# Fitting an antibody to the helical face of a bacterial HAD family hydrolase

This site on a bacterial HAD family hydrolase poses a mixed chemical problem. A helix exposes small hydrophobic side chains among acidic residues and a lysine, while the neighbouring loop offers backbone groups for hydrogen bonding. An antibody Fv has to cover the nonpolar patch without stranding the charges around it. All structures and outcomes here are computed, so experiments could tell a different story.

Target sequence: MITKAIRNCLANAKERKWDKTYWAFDIHGTILRPTCQTGVISTEFYPFAKEVLQLLSTRKDIVRILYTCSYPNEIVEYVKYFEDHQIHFDHVNENPDVGAGAYGFYERKFYFNVLFEDKAGFDPLTDWEDVLKLIQTFEI

Starting Fv: VH: QVQLQESGPGLVEPSGTLSLTCAVSGGSIENRDLLTWVRQTPGTGLEWIGEIFFKQLIQYNPSLKSRVTISVDKSKNQFSLKLSSVIAADTAAYYCARLRLTPIEDDYWGQGTLVTVSS VL: DIQMTQSPSSLSASVGDRVSITCRASQNINNKLNWYQQKPGKAPKLLINAASTLQSGVPSRVSGSGSGTDFTLTISSLQSEDFATYYCQQTHGNYKTFGQGTKVEIK

Predicted structure:
């Protein structure tokens, strides 16, 4: 399911000659298991989530965007945690490379090509492995 | 080596606006940089003013929030502090900093600049 | 607002002395507490983060302990370079708060 969205993204990028694609990621229920502890961030990765994000972080042609409702102080802690694991995000809850009128009406919704979100049907227990197998076929 | 240097007027009239710029050299400001302003007086010690992260995640000291603005200009490799409606109590040494994200990195601080609020 | 109360406000000590500085938070901040050292005319230097984690290049005679609301910085055998002002800082909330500082002076 998610791999179909990724393949379509790659096909469009090739056809349109885009040098970058924009991938948006939720944190809780997608990358990291939710926590019920107030003031403590989750640190438990779903299976293969870390490995996929580490590989994606080596690429110049993929812009990674955090898409999260976390509070600002939690986002700072999450980014620090991700950096400790060589996982890099370029933006949070925005895409400044794509203006409000480019490719559509993006004043309240930022532009992305691929969305990783459990509320949109991404299964974090099984789907990260399928993504890993796909991205391992990407050109360096 | 990354270096930070504060600049701006050393004297500001009451009710005016304190405006400082932190110039970064020896490296570029990145979206992921944690950029902060701190001030200090002999009587009150260190006071955190605020921070900016990813150019958009801004947090301010609640006592200053109504009067303070922190911003980043990546094209000039600078970040800035504005404090409006200044009073004598705003007389302080002002420091800019880029704080580490990981335990193996270093913090980088400016040398500090004194701003006096006086008529 | 989370308030941080340091004590003492100043102390006098000799080289070789053991000194302790305490910091109390107005509410539980878990281990979200930093200790800074500042010498006259210099920017603050981080010594300890997360209550007890010593930063690179900080000598082992410096240690931090505590959690919740009560925290302690200890210098086990004071050296000449340790005469400075020390600040605790909470990092628990959306905003940061320093204690009022503790000046460590040579006796």
């Amino acid at each position: 399911m998610i791999t179909k969205a990724i393949r379509n993204c790659l096909a469009n990028a090739k056809e349109r000659k885009w040098d970058k694609t924009y991938w948006a990621f939720d944190i809780h229920g997608t990358i990291l298991r939710p926590t019920c502890q107030t003031g403590v961030i989750s640190t438990e990765f779903y299976p293969f989530a870390k490995e996929v994000l580490q590989l994606l972080s080596t690429r110049k042609d993929i812009v990674r965007i955090l898409y999260t409702c976390s509070y600002p102080n939690e986002i700072v802690e999450y980014v620090k945690y991700f950096e400790d694991h060589q996982i890099h995000f370029d933006h949070v809850n925005e895409n400044p490379d794509v203006g409000a009128g480019a490719y559509g009406f993006y004043e309240r919704k930022f532009y992305f090509n691929v969305l990783f979100e459990d509320k949109a049907g991404f299964d974090p227990l099984t789907d990260w492995e399928d993504v890993l197998k796909l991205i391992q076929t990407f050109e360096i | 080596q990354v270096q930070l240097q504060e600049s701006g007027p050393g004297l500001v009239e009451p009710s005016g606006t304190l405006s400082l710029t932190c110039a970064v050299s020896g490296g570029s400001i990145e979206n992921r940089d944690l950029l902060t302003w701190v001030r200090q007086t002999p009587g009150t010690g260190l006071e955190w003013i605020g921070e900016i992260f990813f150019k958009q995640l801004i947090q301010y000291n609640p006592s200053l929030k109504s009067r303070v603005t922190i911003s980043v200009d990546k094209s000039k490799n600078q970040f800035s502090l504005k404090l409006s409606s200044v009073i004598a109590a705003d007389t302080a040494a002002y420091y800019c900093a880029r704080l580490r994200l990981t335990p193996i990195e270093d913090d980088y601080w400016g040398q500090g600049t004194l701003v006096t609020v006086s008529s | 607002d989370i308030q941080m109360t340091q004590s003492p406000s100043s102390l006098s000590a000799s080289v070789g002395d053991r000194v302790s500085i305490t910091c109390r938070a107005s509410q539980n901040i878990n281990n979200k507490l930093n200790w800074y050292q500042q010498k006259p005319g210099k920017a603050p230097k981080l010594l300890i983060n997360a209550a007890s984690t010593l930063q690179s290049g900080v000598p082992s005679r410096v240690s931090g302990s505590g959690s919740g609301t009560d925290f302690t910085l200890t210098i086990s055998s004071l050296q000449s370079e340790d005469f400075a002002t020390y600040y605790c800082q909470q990092t628990h909330g959306n905003y940061k708060t320093f204690g009022q500082g503790t000046k460590v002076e040579i006796k």

Binder residues carry HC or LC for heavy or light chain, and unprefixed residues belong to the target. Numbering is sequential along each chain.

At the start, CDR-H2 covers the nonpolar patch, with HC Phe53 on Val76 and Val79, HC Leu57 on Ile75, and HC Phe54 against Val79 and the Phe89 to Val92 stretch. HC Asn31 and HC Gln56 hydrogen-bond to the backbones of Asp90 and Val92, respectively. Salt bridges join HC Arg32 to Glu83 and LC Lys32 to Glu77. Each mutant is built on the current lead, initially this design.

## HC Phe53Leu + HC Leu57Val

This mutant is predicted to bind more strongly than the starting design and becomes the current lead. HC Leu53 keeps the ring's contacts with Val76 and Val79, while HC Val57 reaches Pro72 and Val92 as well as Ile75. HC Gln59 also gains Asn73, and HC Leu101 gains Glu83. Smaller side chains may let the loop settle closer, though neither substitution can be credited alone.

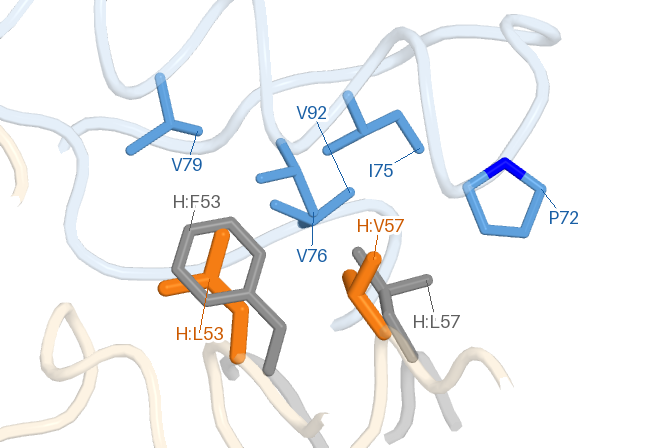
HC Phe53Leu and HC Leu57Val near Pro72, Ile75, Val76, Val79 and Val92, with old side chains gray, new ones orange and target residues blue. Only one of the repeated predictions is pictured each time, with dashes for its possible hydrogen bonds; the text follows the consensus of the predictions, so the two can differ.

## HC Leu53Gly + LC Gly93Arg

Checked computationally, this pair looks like a severe downgrade. No reliable complex emerges, so only the old contacts offer clues. Glycine removes the side chain covering Val76 and Val79, and arginine adds bulk where LC Gly93 grazes Asn73. Either could be responsible.

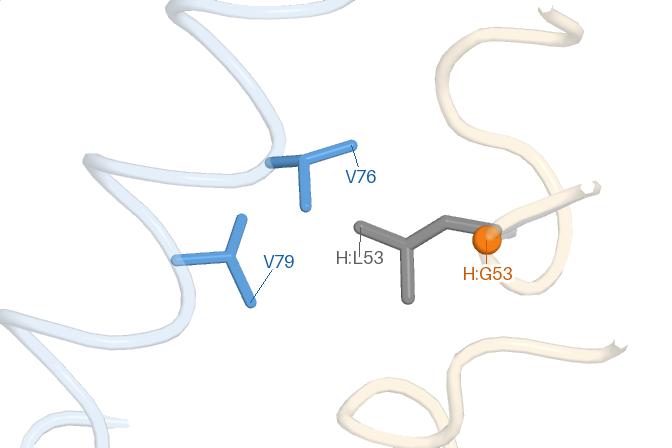
HC Leu53Gly laid onto the lead's pose beside Val76 and Val79.

## HC Arg32Gly + LC Lys32His

Predicted affinity declines steeply from the current lead, and the mutant cannot be placed with confidence. Both original residues form salt bridges, to Glu83 and Glu77 respectively. Glycine and a short, mostly neutral histidine probably cannot sustain them.

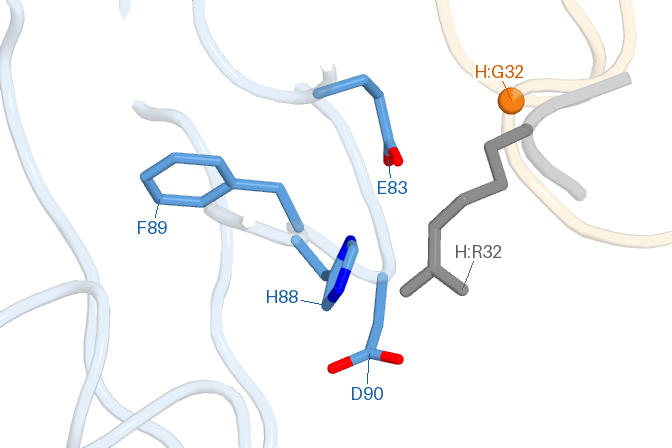
HC Arg32Gly superposed on the lead's pose near Glu83, His88, Phe89 and Asp90.

## HC Arg32Leu + LC Asn94Leu

This mutant is expected to bind far less avidly than the current lead, and its orientation is uncertain. Leucine might mimic the packing of HC Arg32 against Glu83, but cannot pair with its charge. The other leucine removes a polar group at the fringe of Asn73, which may also matter.

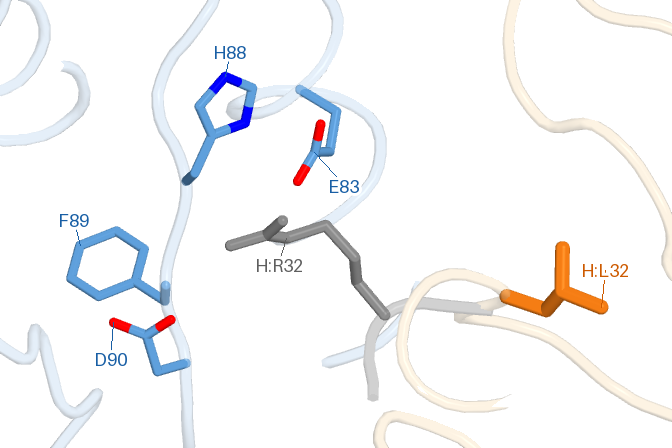
HC Arg32Leu laid onto the lead's pose near Glu83, His88, Phe89 and Asp90.

## HC Leu34Met + HC Leu53Phe

Introduced together, these substitutions compromise modelled affinity. The restored HC Phe53 still meets Val76 and Val79, but HC Met34 only skims Val76 and Lys80, whereas its predecessor rests against Val76. HC Gln56 trades its hydrogen bond with the Val92 backbone for one with Glu94, and HC Thr102 leaves Asp84. New hydrogen bonds from LC His92 and LC Asn94 to Asn73 apparently do not compensate.

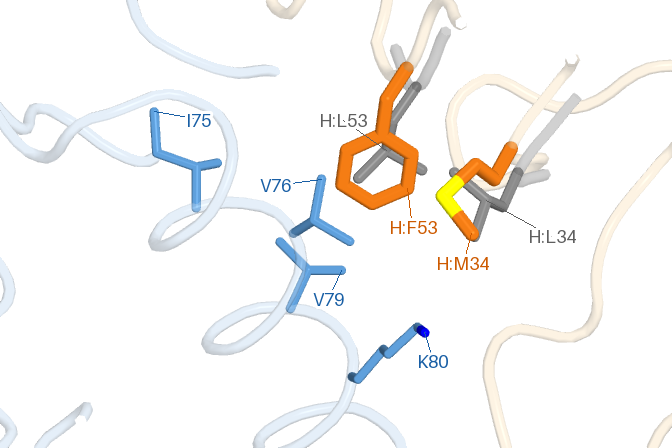
HC Leu34Met and HC Leu53Phe with Ile75, Val76, Val79 and Lys80.

## HC Arg32Gln + HC Leu53Val

For predicted binding, this pair is very harmful, leaving no dependable pose. Glutamine is polar but offers Glu83 no positive charge, and valine may be too short to cover Val76 and Val79 as leucine does.

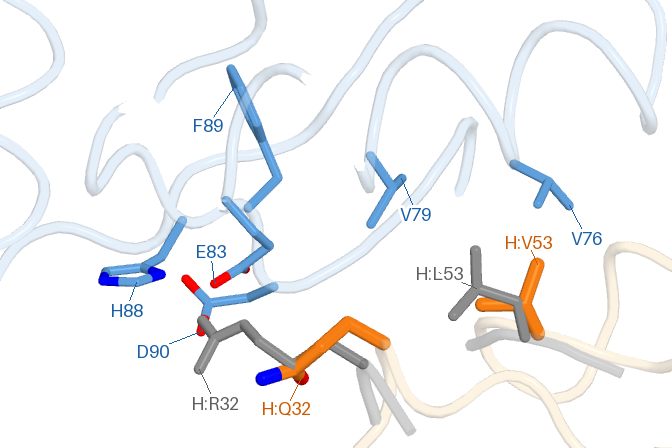
HC Arg32Gln and HC Leu53Val with Val76, Val79, Glu83 and His88 to Asp90.

## HC Leu34Ile + HC Val57Pro

Assessed against the current lead, this mutant is predicted to bind much more weakly, with no settled arrangement. Isoleucine changes the shape presented to Val76. Proline replaces the valine touching Pro72, Ile75 and Val92, and its constrained backbone could distort CDR-H2.

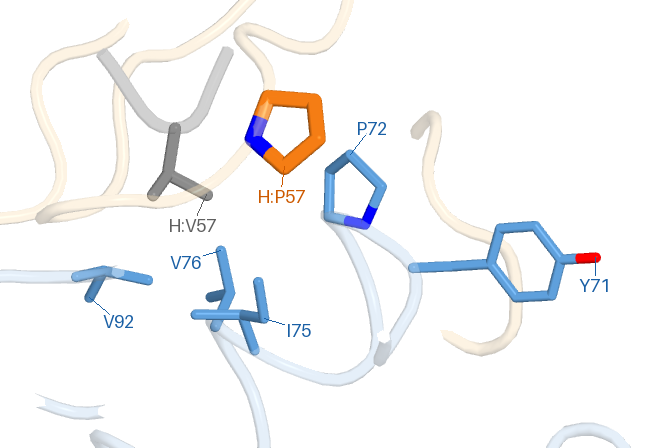
HC Val57Pro laid onto the lead's pose near Tyr71, Pro72, Ile75, Val76 and Val92.

## HC Phe54Val + HC Arg100Gln

In the calculation this looks like a major downgrade, and the bound geometry is unresolved. Valine probably cannot fill the space HC Phe54 occupies between Val79 and the Phe89 to Val92 stretch. HC Arg100 only brushes Lys80, but could help shape its own loop, so the cause remains ambiguous.

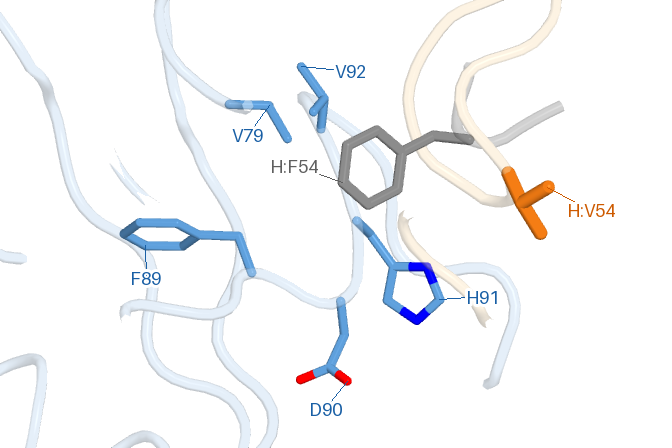
HC Phe54Val against Val79 and Phe89 to Val92.

## HC Thr102Tyr + LC His92Tyr

Computed affinity shows a decline from the current lead. Neither tyrosine finds a new partner: HC Tyr102 still lies against Glu83 and Asp84, and LC Tyr92 remains marginal to Gly39 and Asn73. HC Leu101 shifts from Glu83 to Val79. These contacts do not clearly explain the loss.

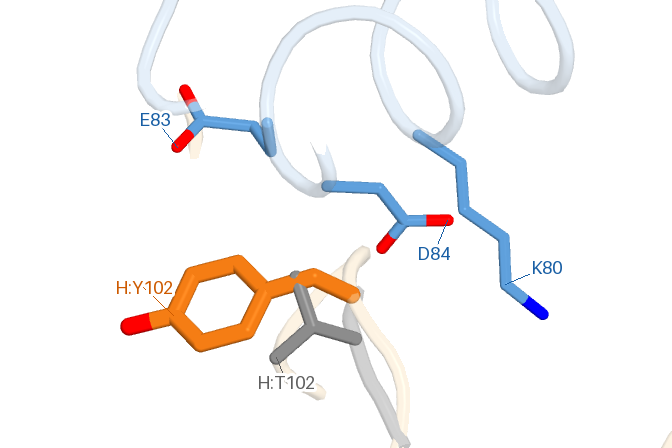
HC Thr102Tyr beside Lys80, Glu83 and Asp84.

## HC Lys55Met + HC Asp107Glu

This mutant is expected to bind more avidly than the current lead, and both substitutions carry forward. Neither position holds a steady target contact before or after, so the benefit seems indirect. CDR-H3 contacts rearrange: HC Leu101 moves from Glu83 to Val79, HC Pro103 meets Glu83, and HC Glu105 meets Lys80, while HC Thr102 releases Glu83 and Asp84.

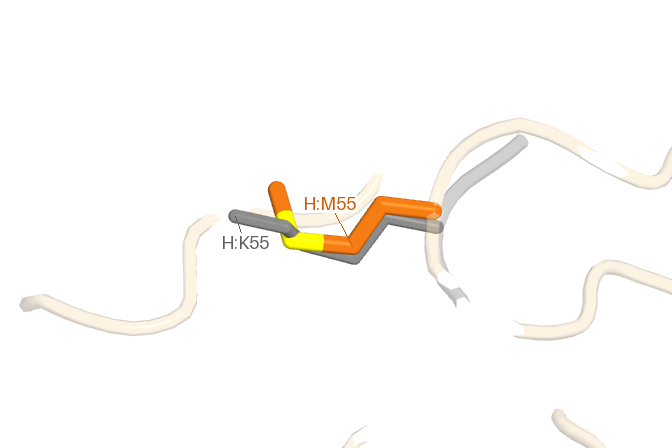
HC Lys55Met, with no target residue close enough to draw.

## HC Phe54Val + HC Gln56Glu

Introduced into the current lead, this pair improves predicted affinity and is kept. HC Val54 gives up the ring's contacts, but HC Met55 now engages Val79 and Val92, and HC Arg32 regains packing against Glu83. Methionine seems to take over the hydrophobic role, an option missing when HC Phe54Val is made beside HC Lys55, although the partner substitution differs too. HC Glu56 loses the hydrogen bond to the Val92 backbone and sits against the like-charged Glu94, so its own contacts do not explain the gain.

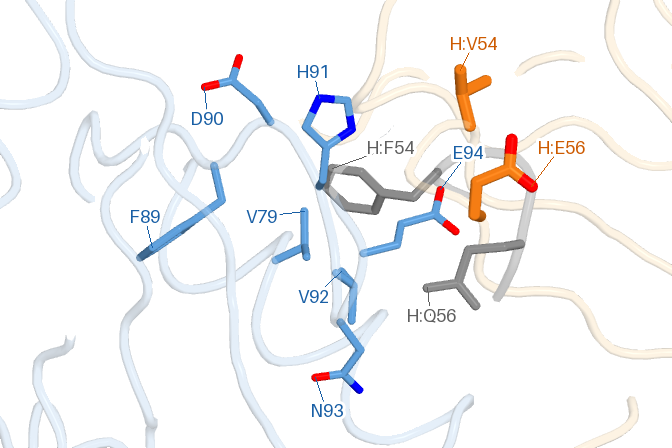
HC Phe54Val and HC Gln56Glu with Val79 and Phe89 to Glu94.

## HC Leu53Pro + HC Val57Tyr

For modelled binding, these substitutions are highly damaging, and no trustworthy complex results. In the current lead, HC Leu53 touches Val79, and HC Val57 sits against Pro72 and Val92. Proline may bend the loop away, and tyrosine may overfill the valine's space.

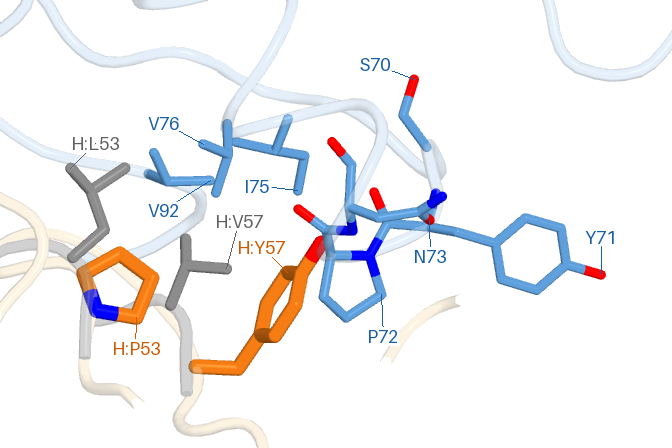
HC Leu53Pro and HC Val57Tyr laid onto the lead's pose near Ser70 to Asn73, Ile75, Val76 and Val92.

## HC Glu56Arg + HC Leu101Ile

This mutant is predicted to bind less strongly than the current lead. Locally it looks attractive: HC Arg56 replaces a like-charge pairing with a salt bridge to Glu94, and HC Ile101 adds Glu83 to Val79 and Lys80. However, HC Arg32 loses its packing against Glu83, and HC Leu34 loses Val76. Those losses may outweigh the new ion pair.

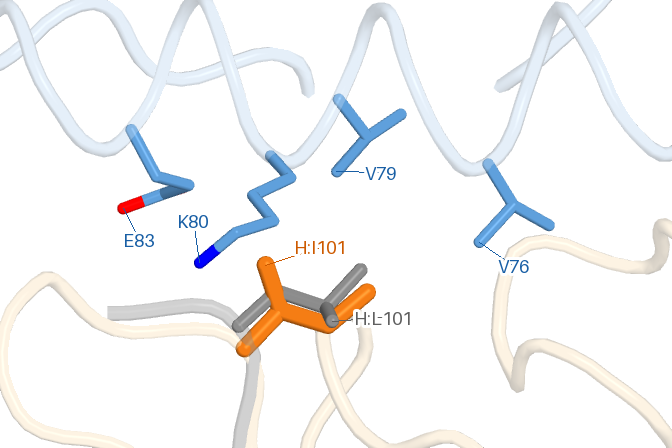
HC Leu101Ile with Val76, Val79, Lys80 and Glu83.

## HC Met55Leu + HC Glu105Ser

Checked computationally, this pair looks like a large step down. HC Leu55 keeps Val79, His91 and Val92 but exchanges Phe89 for Asp90, and HC Asn31 loses its hydrogen bond to the Asp90 backbone. HC Ser105 forfeits both the packing and the salt bridge with Lys80. A new backbone hydrogen bond from HC Thr102 to Lys80 appears insufficient, and either substitution could drive the loss.

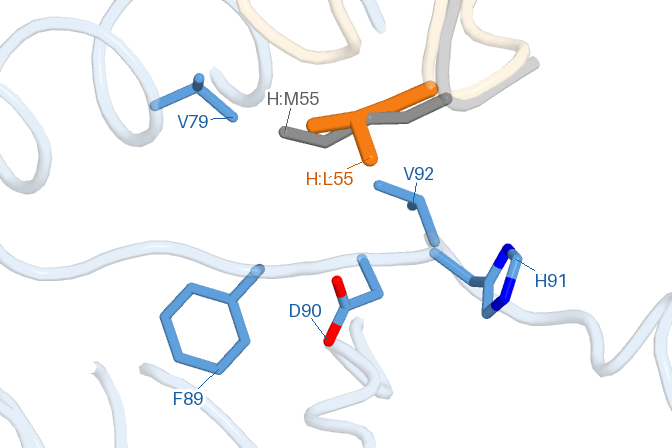
HC Met55Leu against Val79 and Phe89 to Val92.

## The final design and what the target favors

The best design carries HC Phe53Leu + HC Phe54Val + HC Lys55Met + HC Gln56Glu + HC Leu57Val + HC Asp107Glu. It has a confidently modelled interface and is predicted to bind far better than the start.

Final Fv: VH: QVQLQESGPGLVEPSGTLSLTCAVSGGSIENRDLLTWVRQTPGTGLEWIGEILVMEVIQYNPSLKSRVTISVDKSKNQFSLKLSSVIAADTAAYYCARLRLTPIEDEYWGQGTLVTVSS VL: DIQMTQSPSSLSASVGDRVSITCRASQNINNKLNWYQQKPGKAPKLLINAASTLQSGVPSRVSGSGSGTDFTLTISSLQSEDFATYYCQQTHGNYKTFGQGTKVEIK

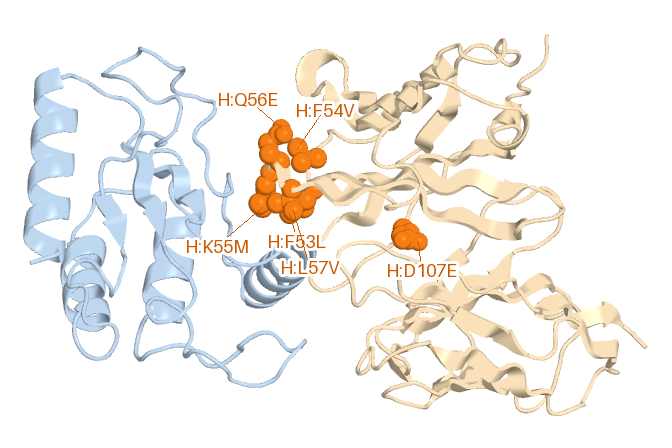
The final complex, with the target pale blue, the binder pale orange and side chains that differ from the start as orange spheres.

Because substitutions come in pairs, preferences at single positions are inferences. The predictions favor a hydrophobic centre of moderately sized side chains: HC Leu34 on Val76, HC Leu53 and HC Leu101 on Val79, and HC Val57 on Pro72 and Val92. The surface around Phe89, His91 and Val92 seems to want a substantial nonpolar group, supplied by HC Phe54 at first and HC Met55 in the end.

Around that centre, they favor keeping HC Arg32 paired with Glu83, LC Lys32 with Glu77 and HC Glu105 with Lys80. Hydrogen bonds complete the rim, from HC Asn31 to Asp90, LC Asn30 to Gly39, and LC His92 and LC Asn94 to Asn73. A salt bridge to Glu94 appears unnecessary.

The predictions disfavor mutants that remove those paired charges, put proline at HC 53 or HC 57, shrink HC 53 below leucine, or gain polar contacts at the expense of packing on Val76.